Reading a nanobody interface through its side chains

The starting design was a nanobody modelled against the receiver domain of a response regulator from Desulfocurvibacter africanus. It sat across a target strand and the neighbouring helices, touching them with all three CDRs and part of its framework.

Target: MPISVLVLDSEKVFQTSVARKLRLHDIRVLTRPGFEGLKPILESLRFDALLLDAALLRASLDPLRAVLAAHPAMAVILTASSEDAAVVRQTSALVAECLVKPIHPDTLLASVERHAGEKPECAD

Starting nanobody: QVQLVESGGGLVQPGGRLRLSCAASGFTFGGGWVQWYRQSPGTERELVAAIVLKIDLTDYGDSVKGRFTISRDNAKTTVYLEMNSLKPEDTATYYCSAGVRRTSYWGRGTQVTVSS

Predicted complex (target, then binder):
Amino acid sequence: MPISVLVLDSEKVFQTSVARKLRLHDIRVLTRPGFEGLKPILESLRFDALLLDAALLRASLDPLRAVLAAHPAMAVILTASSEDAAVVRQTSALVAECLVKPIHPDTLLASVERHAGEKPECAD
Amino acid sequence: QVQLVESGGGLVQPGGRLRLSCAASGFTFGGGWVQWYRQSPGTERELVAAIVLKIDLTDYGDSVKGRFTISRDNAKTTVYLEMNSLKPEDTATYYCSAGVRRTSYWGRGTQVTVSS
């Protein structure tokens, strides 16, 4: 269960709430407001999942495509409001799951555990 | 095998300072991250500070920001938590945790008590 998660979301209250919930379940969490400066972080740490706010992709999907090309084993869980339906559609083949805000903390935790914790493929 | 040992806790007066150490054995500080957590009786564990070892990226819980500083010494494989301007609310057991690849390691904790 030693999962590590990167949270990209510009909303501090959501970030804080998400990080607190995940950390109570022994999940390591780093929060950032966006893609700026992310490359050295991803080169320094391995993350099992990326929780990504769809609002960060409104201008372009290029940052997401770049991250996935460099880190293909990292699962992406998209979080979205109703106003980001176009981003949700455009990313459907790239992400493991999309969660529509408001998101219950237990739903978020279950999604993280499903997509990051389900890969103990070298358990033996 | 990774082992983590916290030390440096104790009793201090409000406004005092302490430095906690988290000595690691069985891994090198080439990658990964270290976090300090604390827990008071009757409360949930909370993040105090974190450091991403390769790039020295640090983060702090809101209640300690500006008062606490996380740092490291690679030669001694030790992470420090410098605690200044201590308050009674900082009374807790402090734990260090290291993330190495897919595994988390925890120390047994060190007690900090801030009281008159």

Nothing here was measured; every structure and outcome was computed. Residues are numbered sequentially along each chain, without an antibody numbering scheme.

The binder's Trp33 lay against target residues 28 to 30 and Leu45, while its Gln35, Ser97, Ala98 and Ser104 hydrogen-bonded to target Arg28. CDR2 covered the target's Pro40, Ile41, Ser44 and Leu45, and the framework met its Arg20, Arg23 and Leu24. Each variant was built on the running best, initially this design.

W33Y/A98Q changed the binder's Trp33, which touched target Arg28, Val29, Leu30 and Leu45, and Ala98, whose backbone bonded to Arg28. This binder was predicted to bind far more weakly than the running best. No reliable pose emerged. A smaller ring or crowding by glutamine could have been responsible.

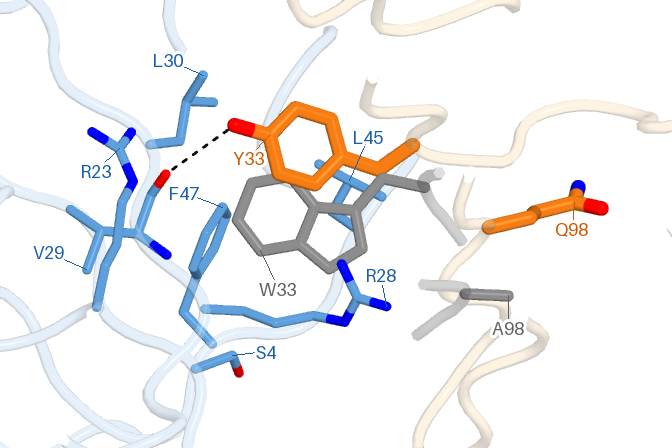
W33Y/A98Q near target Arg28, Val29, Leu30 and Leu45, with old side chains gray, new ones orange and target residues blue. Only one of the repeated predictions is pictured each time, with dashes for its possible hydrogen bonds; the text counts only contacts that most of the models share.

S104E replaced a CDR3 serine that hydrogen-bonded to target Arg28. Modelled in complex, the variant was seemingly a weaker binder, and its placement was uncertain. Glutamate can pair with arginine, but may have been too long for this spot.

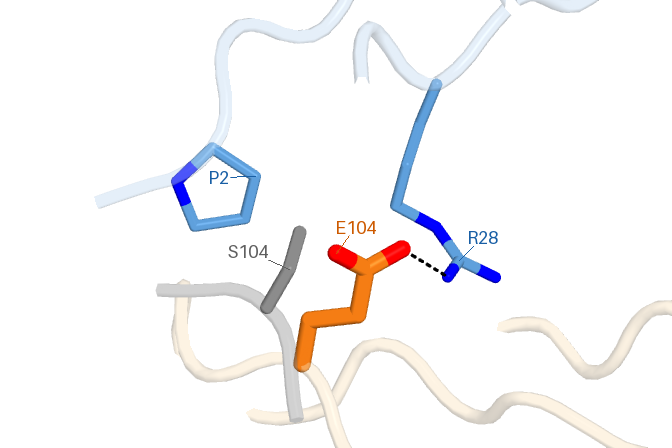
S104E beside target Pro2 and Arg28.

Q35F exchanged another hydrogen-bond partner of target Arg28, in CDR1. Following this substitution, the predicted complex was far less stable and had no dependable geometry. Phenylalanine cannot replace the amide's hydrogen bond, and its bulk may have added to the cost.

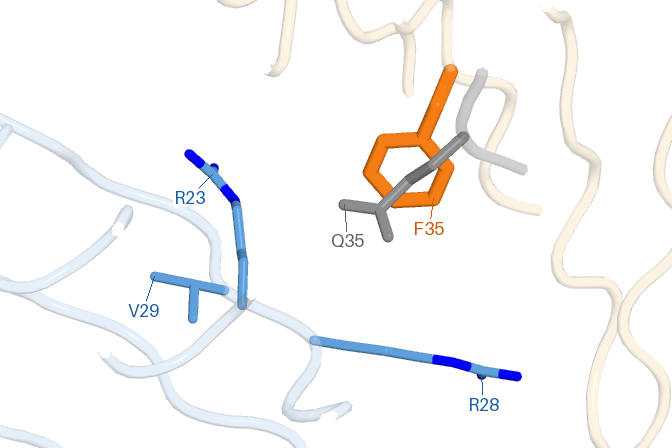
Q35F with target Arg23, Arg28 and Val29.

L57V shortened a CDR2 leucine resting on target Ile41. This binder was expected to bind about as strongly as the running best, and was not adopted. Valine still reached Ile41, apparently well enough. The binder's Asp59 also gained a salt bridge to target Arg23 and a hydrogen bond to the Thr31 backbone, without net benefit.

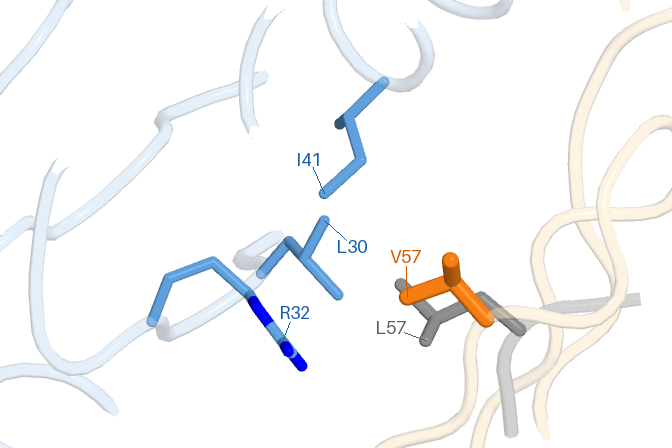
L57V near target Leu30, Arg32 and Ile41.

G32L/I55N altered the binder's Gly32, which grazed target Ser44 and Leu45, and Ile55, which lay on Pro40 and Ile41. The modelled variant was seemingly a much weaker binder and could not be placed confidently. Asparagine probably suited that nonpolar patch poorly, but losing glycine's flexibility could also have mattered.

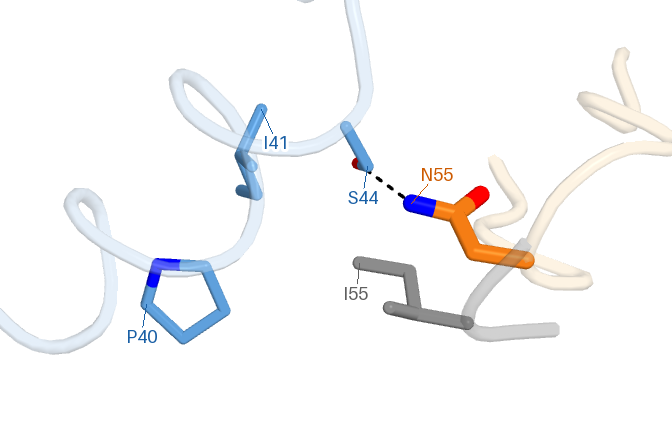
I55N facing target Pro40, Ile41 and Ser44.

W33Q put a polar chain in place of the tryptophan spanning target Arg28, Val29, Leu30 and Leu45. Afterwards, the computed complex was less stable, with no trustworthy pose. As a lone substitution, it suggested that the broad ring itself helped seat the binder.

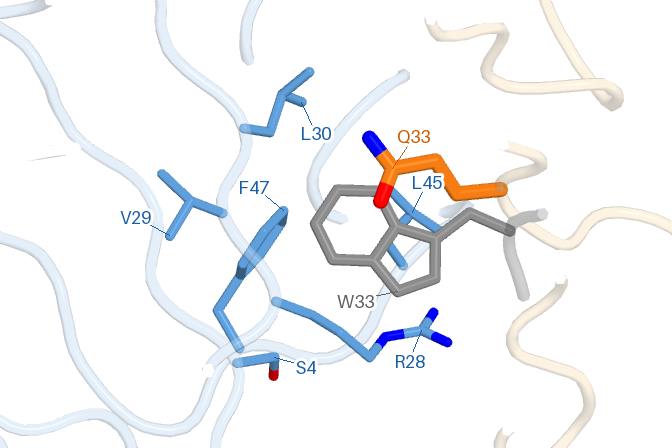
W33Q over target Arg28, Val29, Leu30 and Leu45.

K54N/R102V removed two positive charges from the binder. Lys54 had touched target Ser44, and Arg102 had formed a salt bridge with Asp48 while lying against the like-charged Arg46. Binding was predicted to be weaker than for the running best, and the pose was unresolved. Losing those contacts may have outweighed any relief from repulsion.

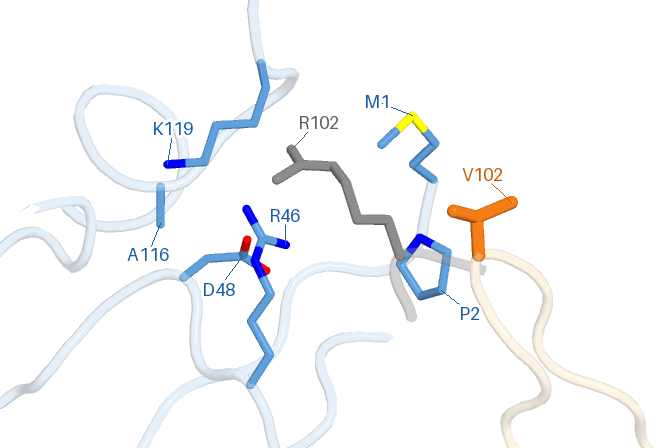
R102V near target Met1, Arg46 and Asp48.

L53M/G99L changed the binder's Leu53, which had no consistent target contact, and Gly99, which only brushed target Arg28. The modelled variant was seemingly a far stronger binder and became the running best. Leu99 packed against target Pro2 and Arg28, Met53 made no lasting contact, and the binder's Arg102 lost its bridge to Asp48. Leucine plausibly filled vacant space beside the arginine's hydrocarbon stem, though methionine's share was not separated.

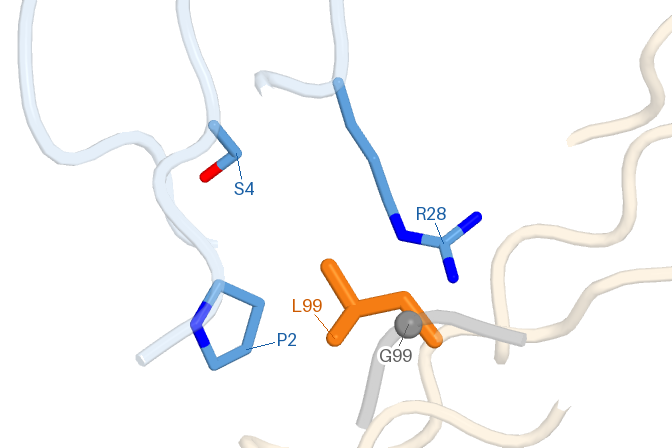
G99L beside target Pro2, Ser4 and Arg28.

L99E/R102E made two CDR3 residues acidic: Leu99, on target Pro2 and Arg28, and Arg102, near Arg46. Following these substitutions, the predicted complex was far less stable. Glu99 formed a salt bridge with Arg28, and Glu102 formed one with Arg46 and touched Met1. However, position 99 no longer packed on Pro2, and the binder's Gln35 lost its bond to Arg28. Charges are costly to strip of water, and the new pairs apparently did not repay these losses.

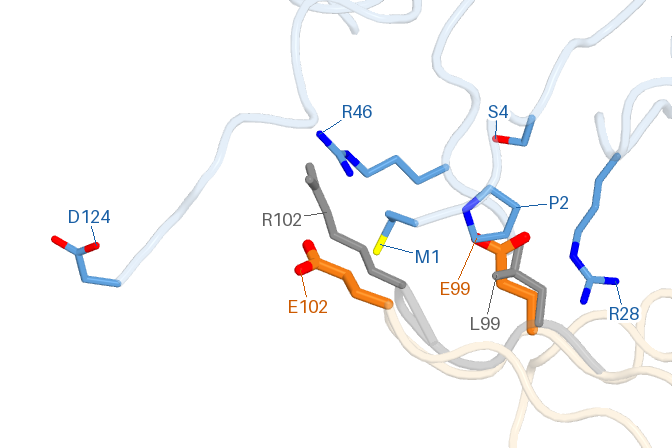
L99E/R102E with target Met1, Pro2, Arg28 and Arg46.

D59T replaced a CDR2 aspartate that skimmed target Thr31. This binder was predicted to bind more strongly and became the running best. Threonine only lightly touched target Leu30, so the contacts explained little; removing a charge beside a nonpolar residue may have helped.

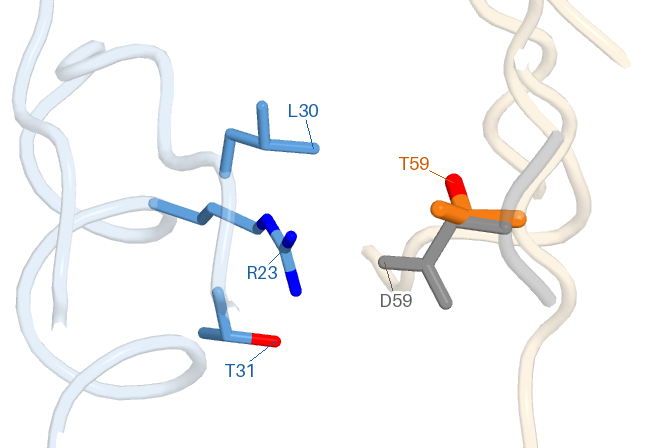
D59T near target Arg23, Leu30 and Thr31.

G30S/V52I changed the binder's Gly30, which lacked regular target contact, and Val52, which touched target Leu45. The modelled variant was seemingly a weaker binder. Ile52 kept that contact and Ser30 added none, while the binder's Leu57 lost a contact it had by then with target Leu30. Either substitution might have shifted the loops.

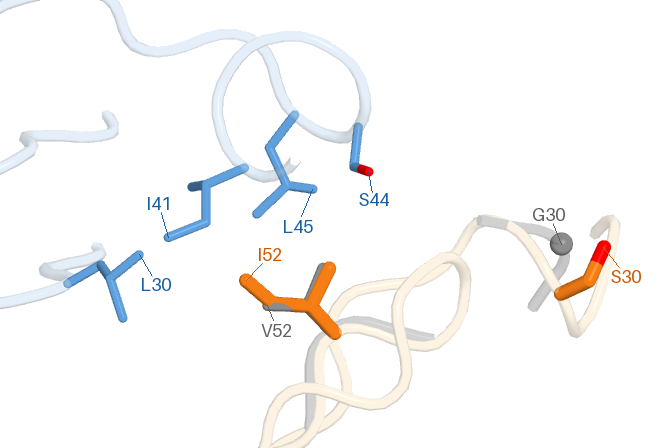
V52I from the G30S/V52I variant, with target Leu30, Ile41, Ser44 and Leu45.

L99S swapped the binder's leucine on target Pro2 and Arg28 for a small polar residue. With this substitution, the computed complex was much less stable. Serine touched and hydrogen-bonded to Arg28 but no longer packed on Pro2. This single change suggested that leucine's nonpolar bulk was worth more than another hydrogen bond.

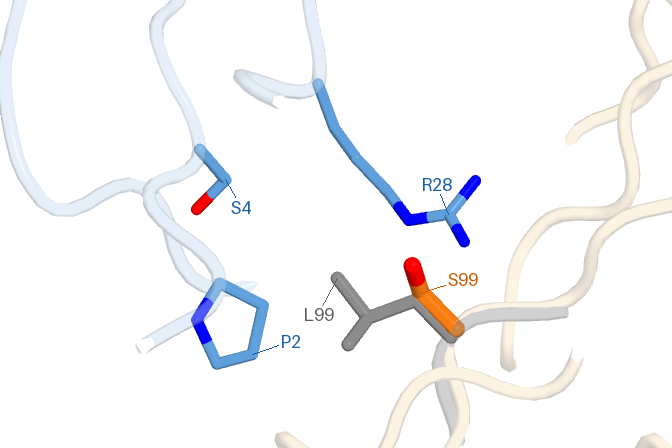
L99S beside target Pro2, Ser4 and Arg28.

V52I/R101G again enlarged the valine on target Leu45, now together with removal of a CDR3 arginine that had no sustained target contact. This binder was expected to bind more strongly and became the running best. Ile52 stayed on Leu45, and Gly101 made no regular contact. Since V52I had also appeared in a variant predicted to be weaker, its partners may have made the difference. Glycine could have eased the loop or reduced repulsion from this arginine-rich surface, but neither substitution was tried alone.

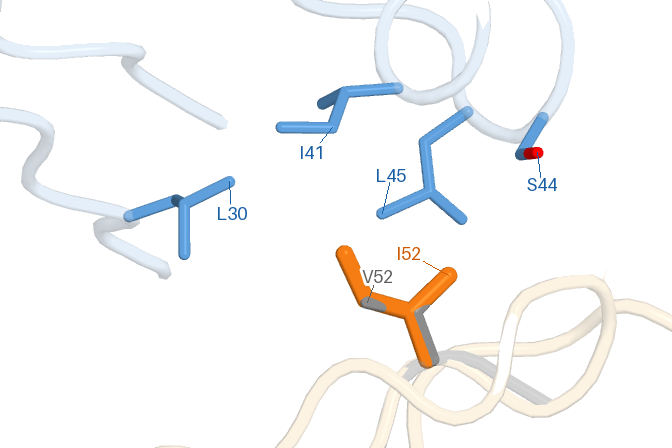
V52I with target Leu30, Ile41, Ser44 and Leu45.

K54R/L99F enlarged the binder's Lys54, on target Ser44, and Leu99, on Pro2 and Arg28. The modelled variant was seemingly a far weaker binder. Arg54 still touched Ser44, while Phe99 kept leucine's partners and added Ser4, so lost contacts were no explanation. The rigid ring may have fitted awkwardly, although the arginine could have contributed.

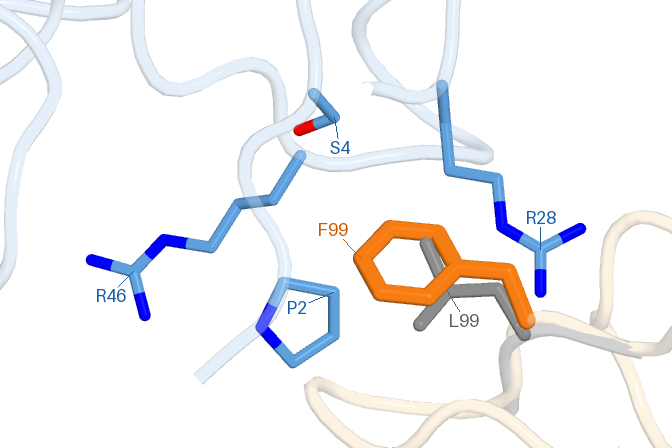
L99F near target Pro2, Ser4, Arg28 and Arg46.

L57I reshaped the CDR2 leucine that now touched both target Leu30 and Ile41. Following this substitution, the predicted complex was less stable. Isoleucine kept only Ile41, perhaps because it branches nearer the backbone. The similarly branched valine had been tolerated, but in a design where Leu57 was not yet packed against Leu30.

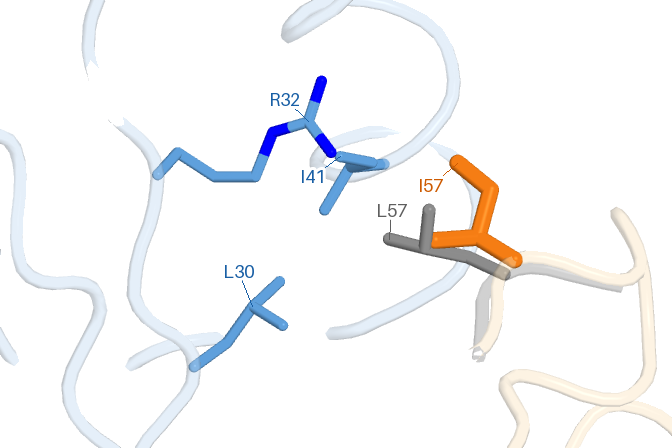
L57I with target Leu30, Arg32 and Ile41.

L99A/S104R changed two binder residues that both touched target Pro2 and Arg28, the serine hydrogen-bonding to the latter. Predicted binding was far weaker than for the running best, and no convincing pose was found. Alanine presumably left a gap, while arginine would have brought bulk and positive charge close to Arg28.

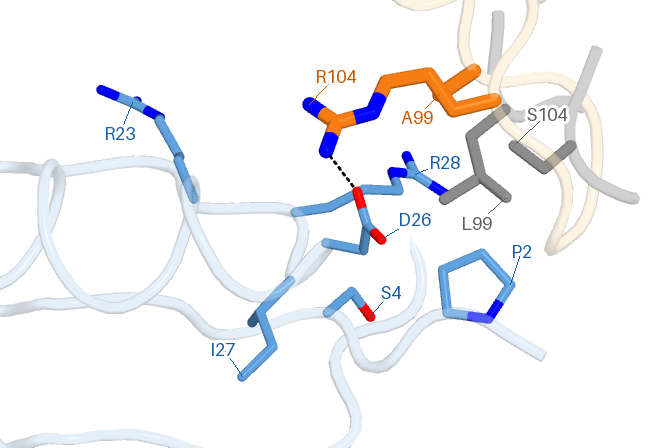
L99A/S104R near target Pro2, Asp26 and Arg28.

W33T shrank the binder's tryptophan, whose contacts now included target Phe47 as well as Arg28, Val29, Leu30 and Leu45. The modelled variant was seemingly a much weaker binder, with no secure placement. Threonine was probably too small to cover this patch, in keeping with the other replacements here.

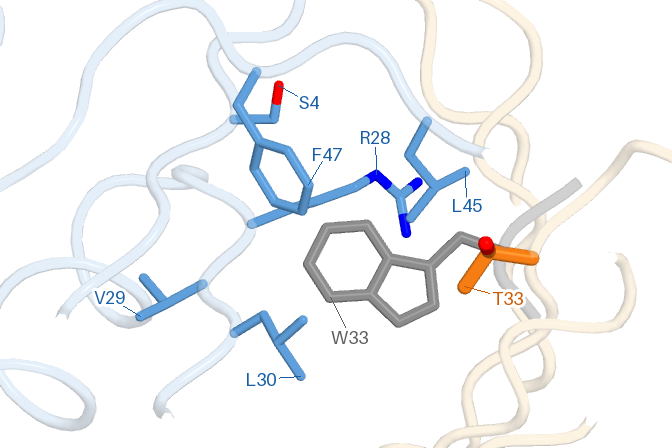
W33T laid onto the earlier design's pose, with target Arg28, Val29, Leu30, Leu45 and Phe47.

The overall best design carried V52I/L53M/D59T/G99L/R101G. It was predicted to bind far more strongly than the start, with a confidently modelled interface in which the binder's Arg102 again paired with target Asp48.

Final nanobody: QVQLVESGGGLVQPGGRLRLSCAASGFTFGGGWVQWYRQSPGTERELVAAIIMKIDLTTYGDSVKGRFTISRDNAKTTVYLEMNSLKPEDTATYYCSALVGRTSYWGRGTQVTVSS

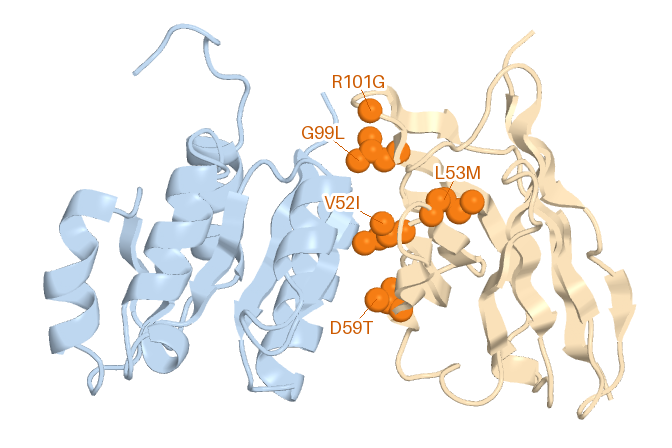
The final complex, with the target pale blue, the binder pale orange and side chains that differ from the start as orange spheres.

For this target, the predictions favored surrounding Arg28 with both packing and neutral hydrogen-bond partners. On the binder, that meant tryptophan at 33, extending onto target Leu30, Leu45 and Phe47; leucine at 99, reaching target Pro2; and Gln35, Ser97 and Ser104, although Ser97 was never varied. They also favored aliphatic residues at binder positions 52, 55 and 57 over target Pro40, Ile41 and Leu45, with leucine at 57 and threonine rather than aspartate at 59. Lys54 and Arg102 were retained, but only ever varied alongside other substitutions. The predictions argued against shrinking Trp33, making position 99 small or polar, placing bulky residues at 35 or 104, and adding glutamates simply because the target offered arginines.